Student: What is the target, and where does the binder sit?

Tutor: It is an SOS cell division inhibitor, and the binder, a nanobody, is modelled against a mostly helical patch. Every structure and outcome here is a computed prediction, with no binding measurements behind it.

Student: The target sequence is: MADPREHLDRFDQLMADLGRALSDQDWDRLVKLNRQVQPAAEPLMAALEAQELSADEVRTRLEEMQQLVEAMDQGAVRARQEAQDALKGVNQNRNAAKMYQNVSSNRPK

The starting nanobody is: QLQLVESGGGLVQAGGSMRLSCAASRNIRDYLVGWHRQAPGKQRELVAKIFIDATTYADSVKGRFTISRDNTKNTVYLQMNSLKVEDTAVYYCAALDLSTRETYWGQGTQVTVSS

Co-folded model of the target and the binder:
Amino acid sequence: MADPREHLDRFDQLMADLGRALSDQDWDRLVKLNRQVQPAAEPLMAALEAQELSADEVRTRLEEMQQLVEAMDQGAVRARQEAQDALKGVNQNRNAAKMYQNVSSNRPK
Amino acid sequence: QLQLVESGGGLVQAGGSMRLSCAASRNIRDYLVGWHRQAPGKQRELVAKIFIDATTYADSVKGRFTISRDNTKNTVYLQMNSLKVEDTAVYYCAALDLSTRETYWGQGTQVTVSS
Repeated sequence: MADPREHLDRFDQLMADLGRALSDQDWDRLVKLNRQVQPAAEPLMAALEAQELSADEVRTRLEEMQQLVEAMDQGAVRARQEAQDALKGVNQNRNAAKMYQNVSSNRPK
Repeated sequence: QLQLVESGGGLVQAGGSMRLSCAASRNIRDYLVGWHRQAPGKQRELVAKIFIDATTYADSVKGRFTISRDNTKNTVYLQMNSLKVEDTAVYYCAALDLSTRETYWGQGTQVTVSS
């Protein structure tokens, strides 16, 4: 079986990548990375049940990821609203709304 | 010590939807919470589990059921869509205390899916 520390390292790398993509407002990359969140969290939950990782170290990371995903959703909502406000009376905001919908629709809740 | 109360069960037609709730008597931050079910004559089986926002599902319910939690209400939910007759069971909420390894169970709520 893989070392449980490797699962933590992968999760930490994913969080770093998400944070960087959010800072860059790279919405296409955020959609792709967000799809990896649940698959990356599943091995942590299995290791937690097996007592291979402590509750504290898993909880800290899951809570930090939750905050990142919340920030991503709020950023996407703000960007969509700003695009709609800027394009009021113009028929061209469909592409922007489609991009923002992809980010929002891929987050598990 | 920890008390769990399930609600939301009942009778529903196949293809329908139902949401179960599991209300905890105290903060469940350090608990791994899950839904289990037991059909007549069968062993109790895991349906879904959640810790913080990390989730796992049994293969038989993937894509149809969604587990979630409300951090402000100490409540865990199971949204069940596209229900089938074979989903008929008593559904139990369970919480594993990750520090003591004790598991606490609710008393169960009956879900009956009619064709």

With each chain numbered sequentially, not by an antibody scheme, what does the site offer?

Tutor: Target Met45, Leu48, Val58 and Leu62 form a hydrophobic centre, bordered by polar residues including Gln38, Glu42, Glu49, Arg59 and Glu63.

Student: The binder substitutions begin with K49H and I50W in CDR2. Lys49 touches target Met45 and forms a salt bridge with target Glu49, while Ile50 only grazes Met45. What happens?

Tutor: The modelled interface deteriorates sharply, leaving no reliable pose. Losing the salt bridge or accommodating tryptophan could be responsible.

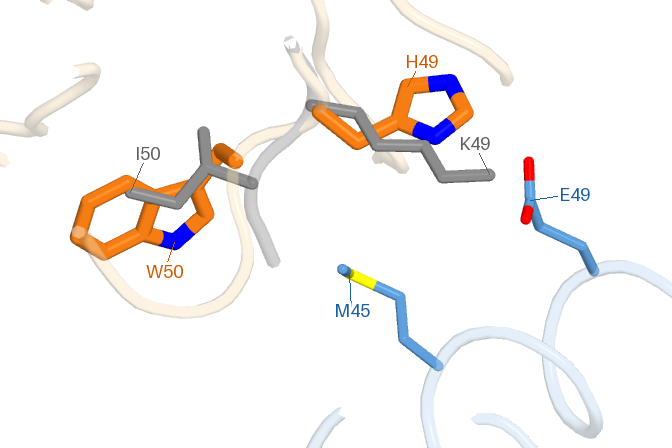
K49H and I50W overlaid on the parent's pose near target Met45 and Glu49, with old side chains gray, new ones orange and target residues blue. Each close-up shows one of several predicted models, with close polar atoms joined by dashes; the discussion ignores those that don't recur across predictions.

Student: And I52Y with A54Q? Ile52 lies against target Arg59, Leu62 and Glu63, and Ala54 against target Met45 and Leu62.

Tutor: This mutant is predicted to bind far more weakly and cannot be placed confidently. The larger side chains may crowd the helices.

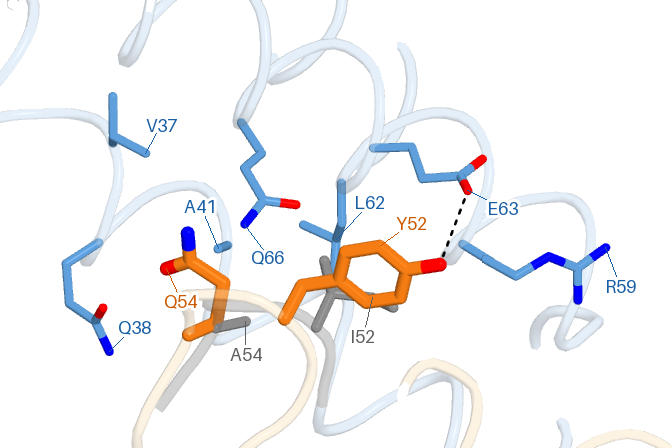
I52Y and A54Q near target Gln38, Arg59, Leu62 and Glu63.

Student: What about I52Q with R101Y? Ile52 has those same contacts, and Arg101 in CDR3 hydrogen-bonds to the target's Glu49 backbone and touches its Gln51.

Tutor: The modelled interface improves, making this mutant the parent for further substitutions. Gln52 keeps target Arg59 and Leu62 but not Glu63. Tyr101 hydrogen-bonds to the target's Leu48 backbone and rests against its Glu49 and Gln51, while binder Leu96 also reaches Glu49. The ring plausibly fits this edge well, though either substitution could contribute.

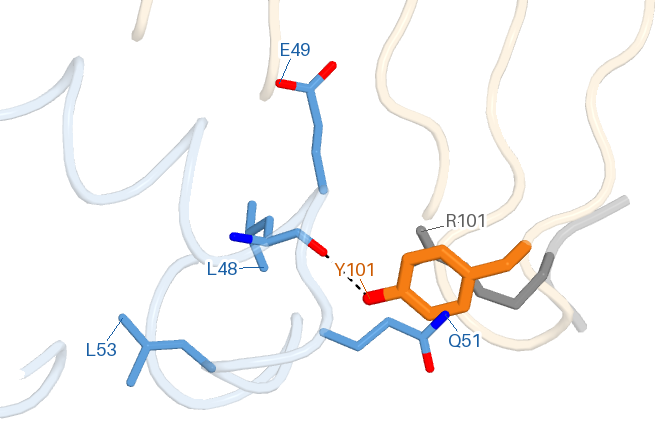
R101Y near target Leu48, Glu49 and Gln51.

Student: How do T55K and T56S fare? Thr55 makes two hydrogen bonds with target Gln38, one through backbone, and Thr56 just brushes target Glu42 and Met45.

Tutor: They are predicted to boost binding, and both join the parent. Lys55 keeps only the backbone bond, and Ser56 settles against target Glu42. Target Met45 gains binder Phe51 and loses binder Leu32. Smaller serine may allow closer seating, and lysine may suit the acidic surroundings.

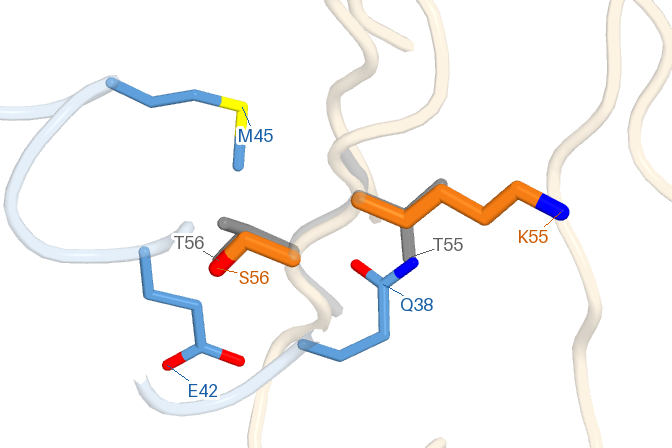
T55K and T56S near target Gln38, Glu42 and Met45.

Student: What of F51E with Y101S? Phe51 contacts target Met45, Leu48, Val58, Arg59 and Leu62, and Tyr101 holds the target's Leu48 edge.

Tutor: The pair is predicted to be very harmful, and no dependable pose emerges. Putting a charge into the hydrophobic centre is probably costly, though the tyrosine is lost too.

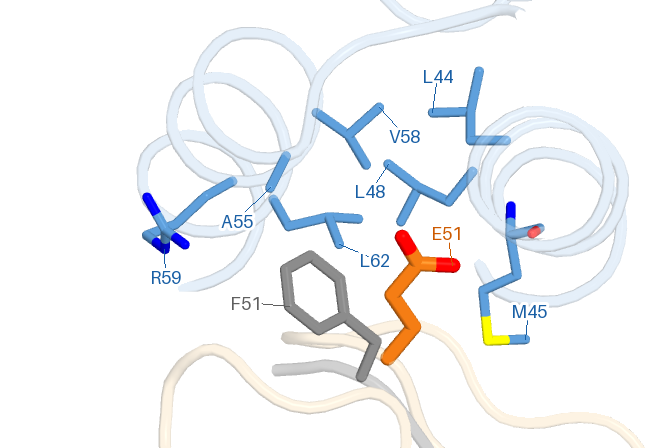
F51E overlaid on the parent's pose near target Met45, Leu48, Val58 and Leu62.

Student: And Q52Y with K55L? Gln52 touches target Arg59 and Leu62, and Lys55 has its backbone bond to target Gln38.

Tutor: They are predicted to diminish binding. Yet Tyr52 adds target Glu63, Leu55 adds packing against Gln38, and binder Leu32 regains target Met45. Binder Arg29 also escapes the like charge of target Arg59. These contacts do not explain the decline.

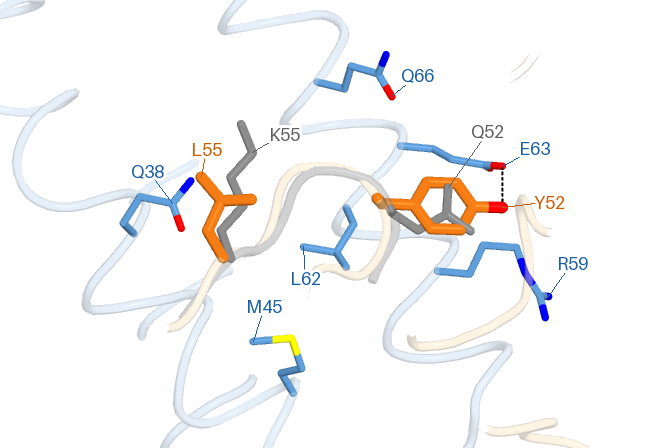
Q52Y and K55L near target Gln38, Arg59, Leu62 and Glu63.

Student: What happens with L32W and I50T? Leu32 in CDR1 leans on target Glu49, and Ile50 scarcely reaches target Met45.

Tutor: The modelled interface deteriorates badly, with no convincing placement. Tryptophan may be too bulky, or Ile50 may help shape CDR2.

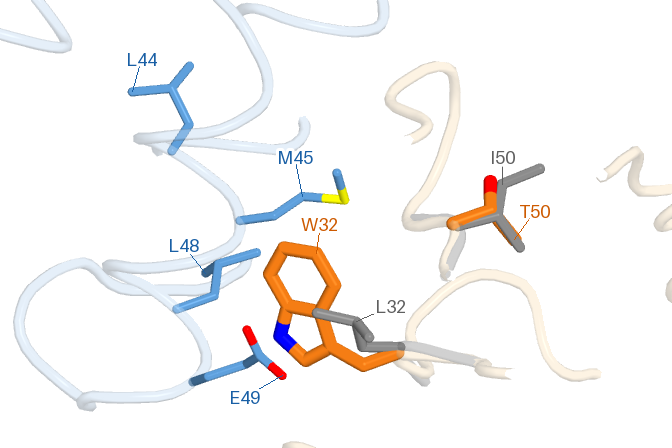
L32W and I50T overlaid on the parent's pose near target Met45, Leu48 and Glu49.

Student: And K55I with Y101L? Lys55 bonds to target Gln38, and Tyr101 to the target's Leu48 backbone.

Tutor: They are predicted to impair binding severely, leaving the pose uncertain. Leucine cannot supply tyrosine's hydrogen bond, and branched isoleucine might disturb CDR2.

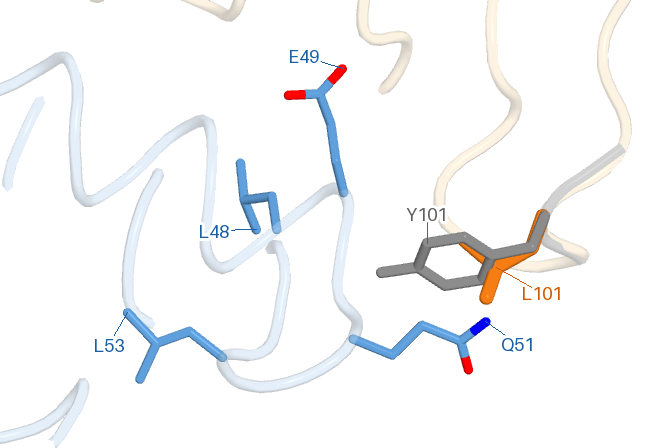
Y101L overlaid on the parent's pose near target Leu48, Glu49 and Gln51.

Student: Suppose those same residues, with the same contacts, revert through K55T and Y101R?

Tutor: That mutant is predicted to bind more weakly than the parent. Thr55 recovers its second bond to target Gln38, and Arg101 bonds to the backbones of target Leu48 and Glu49. However, the ring's packing against Glu49 disappears, and binder Ser56 leaves target Glu42. Packing may matter more here than extra hydrogen bonds.

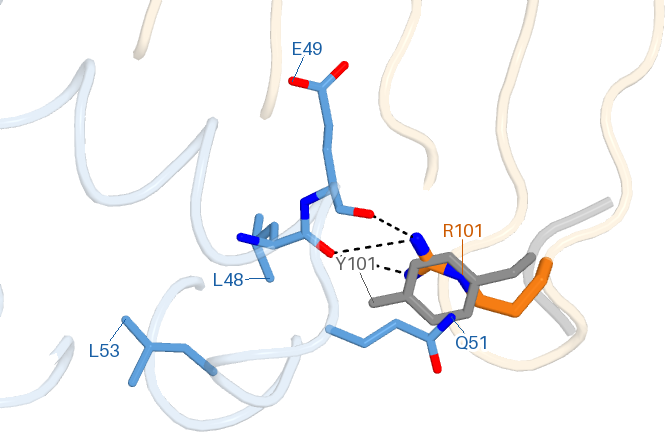
Y101R near target Leu48, Glu49 and Gln51.

Student: What about D53E with Y101N? Asp53 has a backbone hydrogen bond to target Gln38 and touches target Gln66, while Tyr101 spans target Leu48, Glu49 and Gln51.

Tutor: Together they are predicted to be harmful. Glu53 preserves the aspartate's contacts, but Asn101 keeps only Gln51. That suggests the missing tyrosine matters, without isolating it.

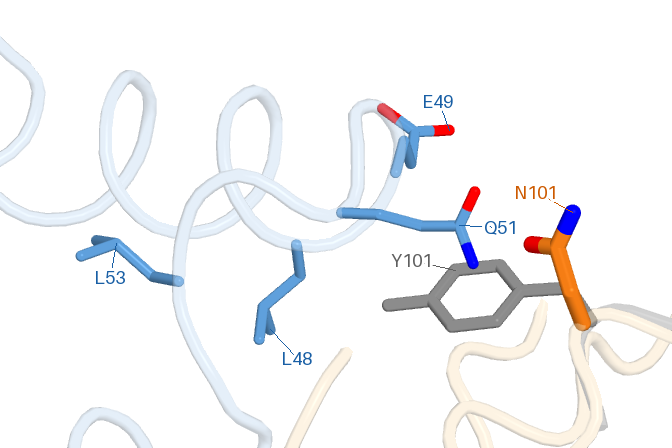
Y101N near target Leu48, Glu49 and Gln51.

Student: And D30Q with A54L? Asp30 forms a salt bridge with target Arg59, and Ala54 sits against target Met45 and Leu62.

Tutor: The modelled interface deteriorates greatly. Gln30 offers Arg59 only a hydrogen bond. Leu54 additionally reaches target Ala41, but binder Phe51 loses Met45 and binder Asp53 loses its bond to target Gln38. Leucine may wedge the surfaces apart, compounding the lost charge pair.

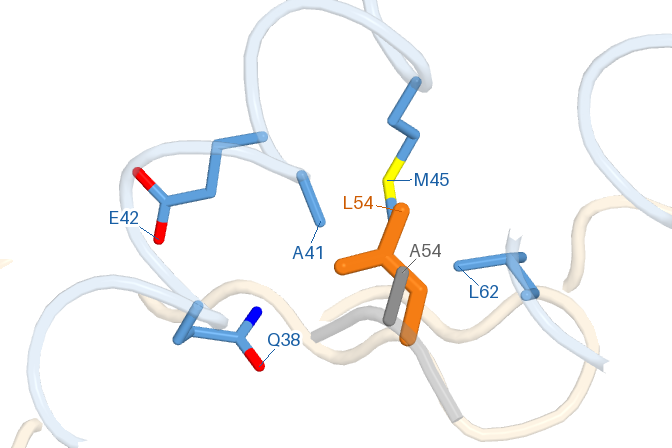
A54L near target Ala41, Met45 and Leu62.

Student: How about S56T with Y101S? Ser56 contacts target Glu42, and Tyr101 covers target Leu48, Glu49 and Gln51.

Tutor: They are predicted to impair binding. Thr56 merely skims target Glu42 and Met45, and Ser101 makes just a hydrogen bond to Gln51. Met45 also trades binder Phe51 for Leu32, reversing the earlier shift, so position 56 may influence how the binder seats.

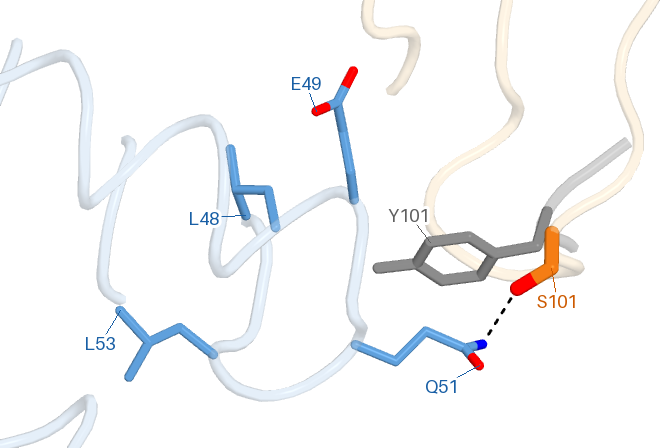
Y101S near target Leu48, Glu49 and Gln51.

Student: And if Y101S, replacing that same tyrosine, accompanies A54F, where alanine meets target Met45 and Leu62?

Tutor: This mutant is predicted to bind much more weakly, with no trustworthy pose. The previous mutant retains a pose despite Y101S, so crowding by Phe54 is a likely culprit.

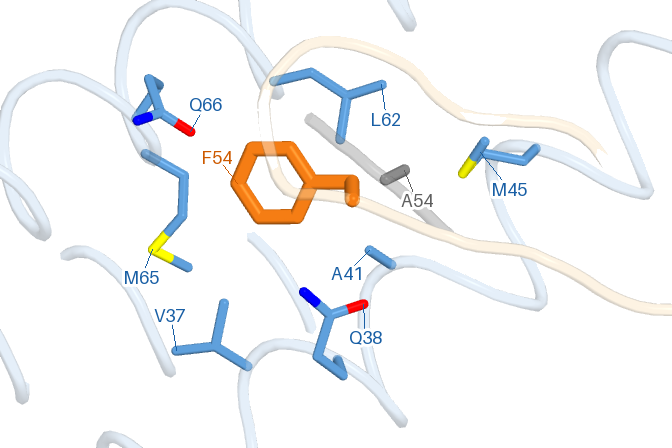
A54F near target Ala41, Met45 and Leu62.

Student: What do D53N and A54Q do? Asp53 contacts target Gln38 and Gln66, beside Ala54 on target Met45 and Leu62.

Tutor: They are predicted to diminish binding greatly. Asn53 keeps Gln66 but loses the Gln38 bond. Gln54 adds target Ala41 and a hydrogen bond to target Glu42, which binder Ser56 no longer touches. Again, a larger residue at 54 may displace its neighbours.

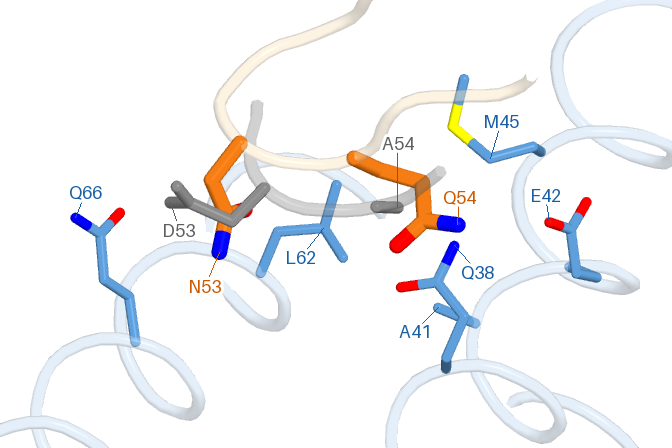
A54Q and D53N near target Gln38, Ala41, Glu42 and Gln66.

Student: And K55F with Y101R, where Lys55 bonds to target Gln38 and Tyr101 meets target Leu48, Glu49 and Gln51?

Tutor: The modelled interface deteriorates. Phe55 keeps the backbone bond and leans on Gln38. Arg101 bonds to the Leu48 and Glu49 backbones but again lacks tyrosine's packing against Glu49. That loss, or losing lysine's charge, could account for it.

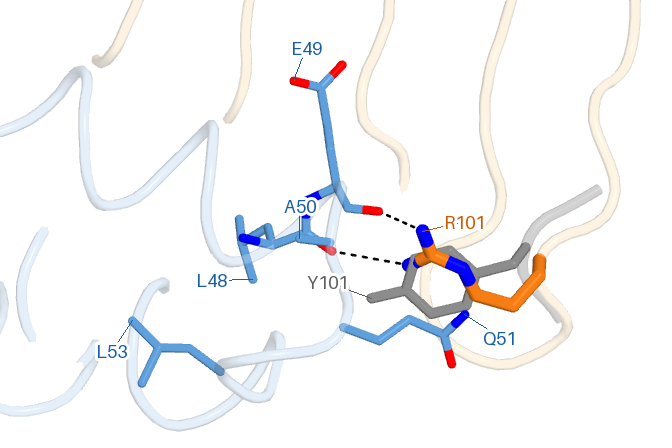
Y101R near target Leu48, Glu49, Ala50 and Gln51.

Student: What about F51G with D53I? Phe51 occupies the hydrophobic centre, and Asp53 meets target Gln38 and Gln66.

Tutor: The pair is predicted to be highly harmful, and the binder's position becomes uncertain. Glycine probably leaves the centre unfilled, though isoleucine may contribute.

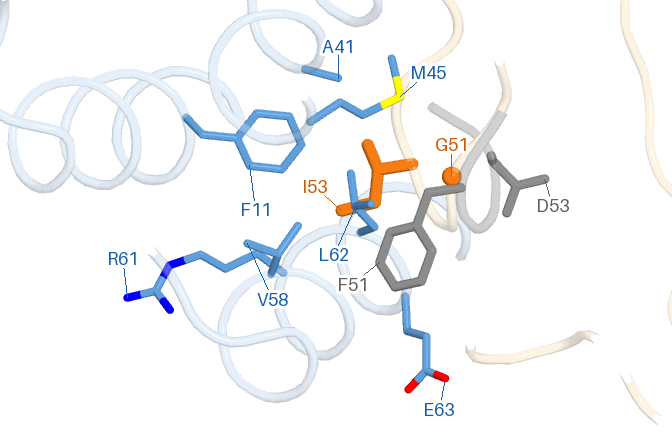
F51G and D53I overlaid on the parent's pose near target Met45, Val58 and Leu62.

Student: And D30S with Q52Y? Asp30 pairs with target Arg59, and Gln52 touches that arginine and target Leu62.

Tutor: This mutant is predicted to bind far more weakly and has no reliable pose. Q52Y accompanies a milder decline when paired with K55L, which suggests the salt bridge matters.

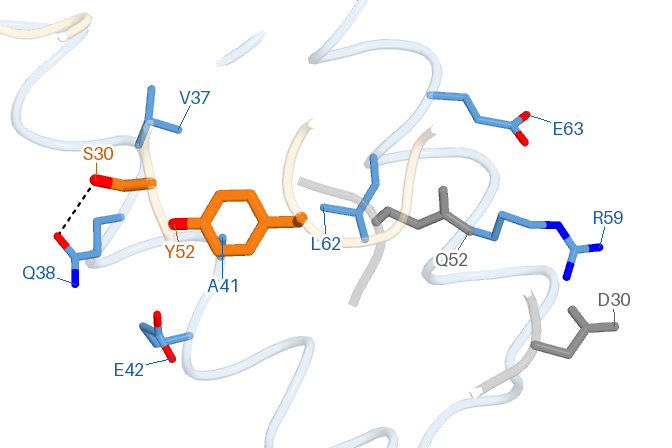
Q52Y and D30S near target Arg59, Leu62 and Glu63.

Student: Which design comes out best overall?

Tutor: The parent carrying I52Q, T55K, T56S and R101Y, which is predicted to bind much more tightly than the starting nanobody. Its sequence is: QLQLVESGGGLVQAGGSMRLSCAASRNIRDYLVGWHRQAPGKQRELVAKIFQDAKSYADSVKGRFTISRDNTKNTVYLQMNSLKVEDTAVYYCAALDLSTYETYWGQGTQVTVSS

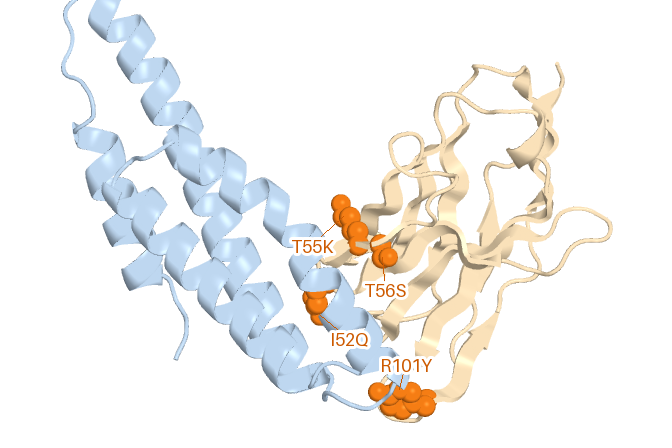
The final complex, with the target pale blue, the binder pale orange and side chains that differ from the start as orange spheres.

Student: So what does this target want from a binder?

Tutor: The substitutions all come in pairs, so individual roles are inferred. At the centre, the predictions favor aromatic Phe51 on the target's hydrophobic patch and small Ala54 against its Met45 and Leu62. Around that, they favor salt bridges from binder Asp30 to target Arg59 and from binder Lys49 to target Glu49, plus Tyr101, which combines ring packing with a hydrogen bond to the target's Leu48 backbone.

Elsewhere in CDR2 they favor polar residues: Gln52 beside target Arg59, Asp53 and Lys55 making backbone bonds with target Gln38, and small Ser56 against target Glu42. They argue against enlarging binder position 54, removing either ring or giving up either salt bridge, even when the replacement adds new contacts.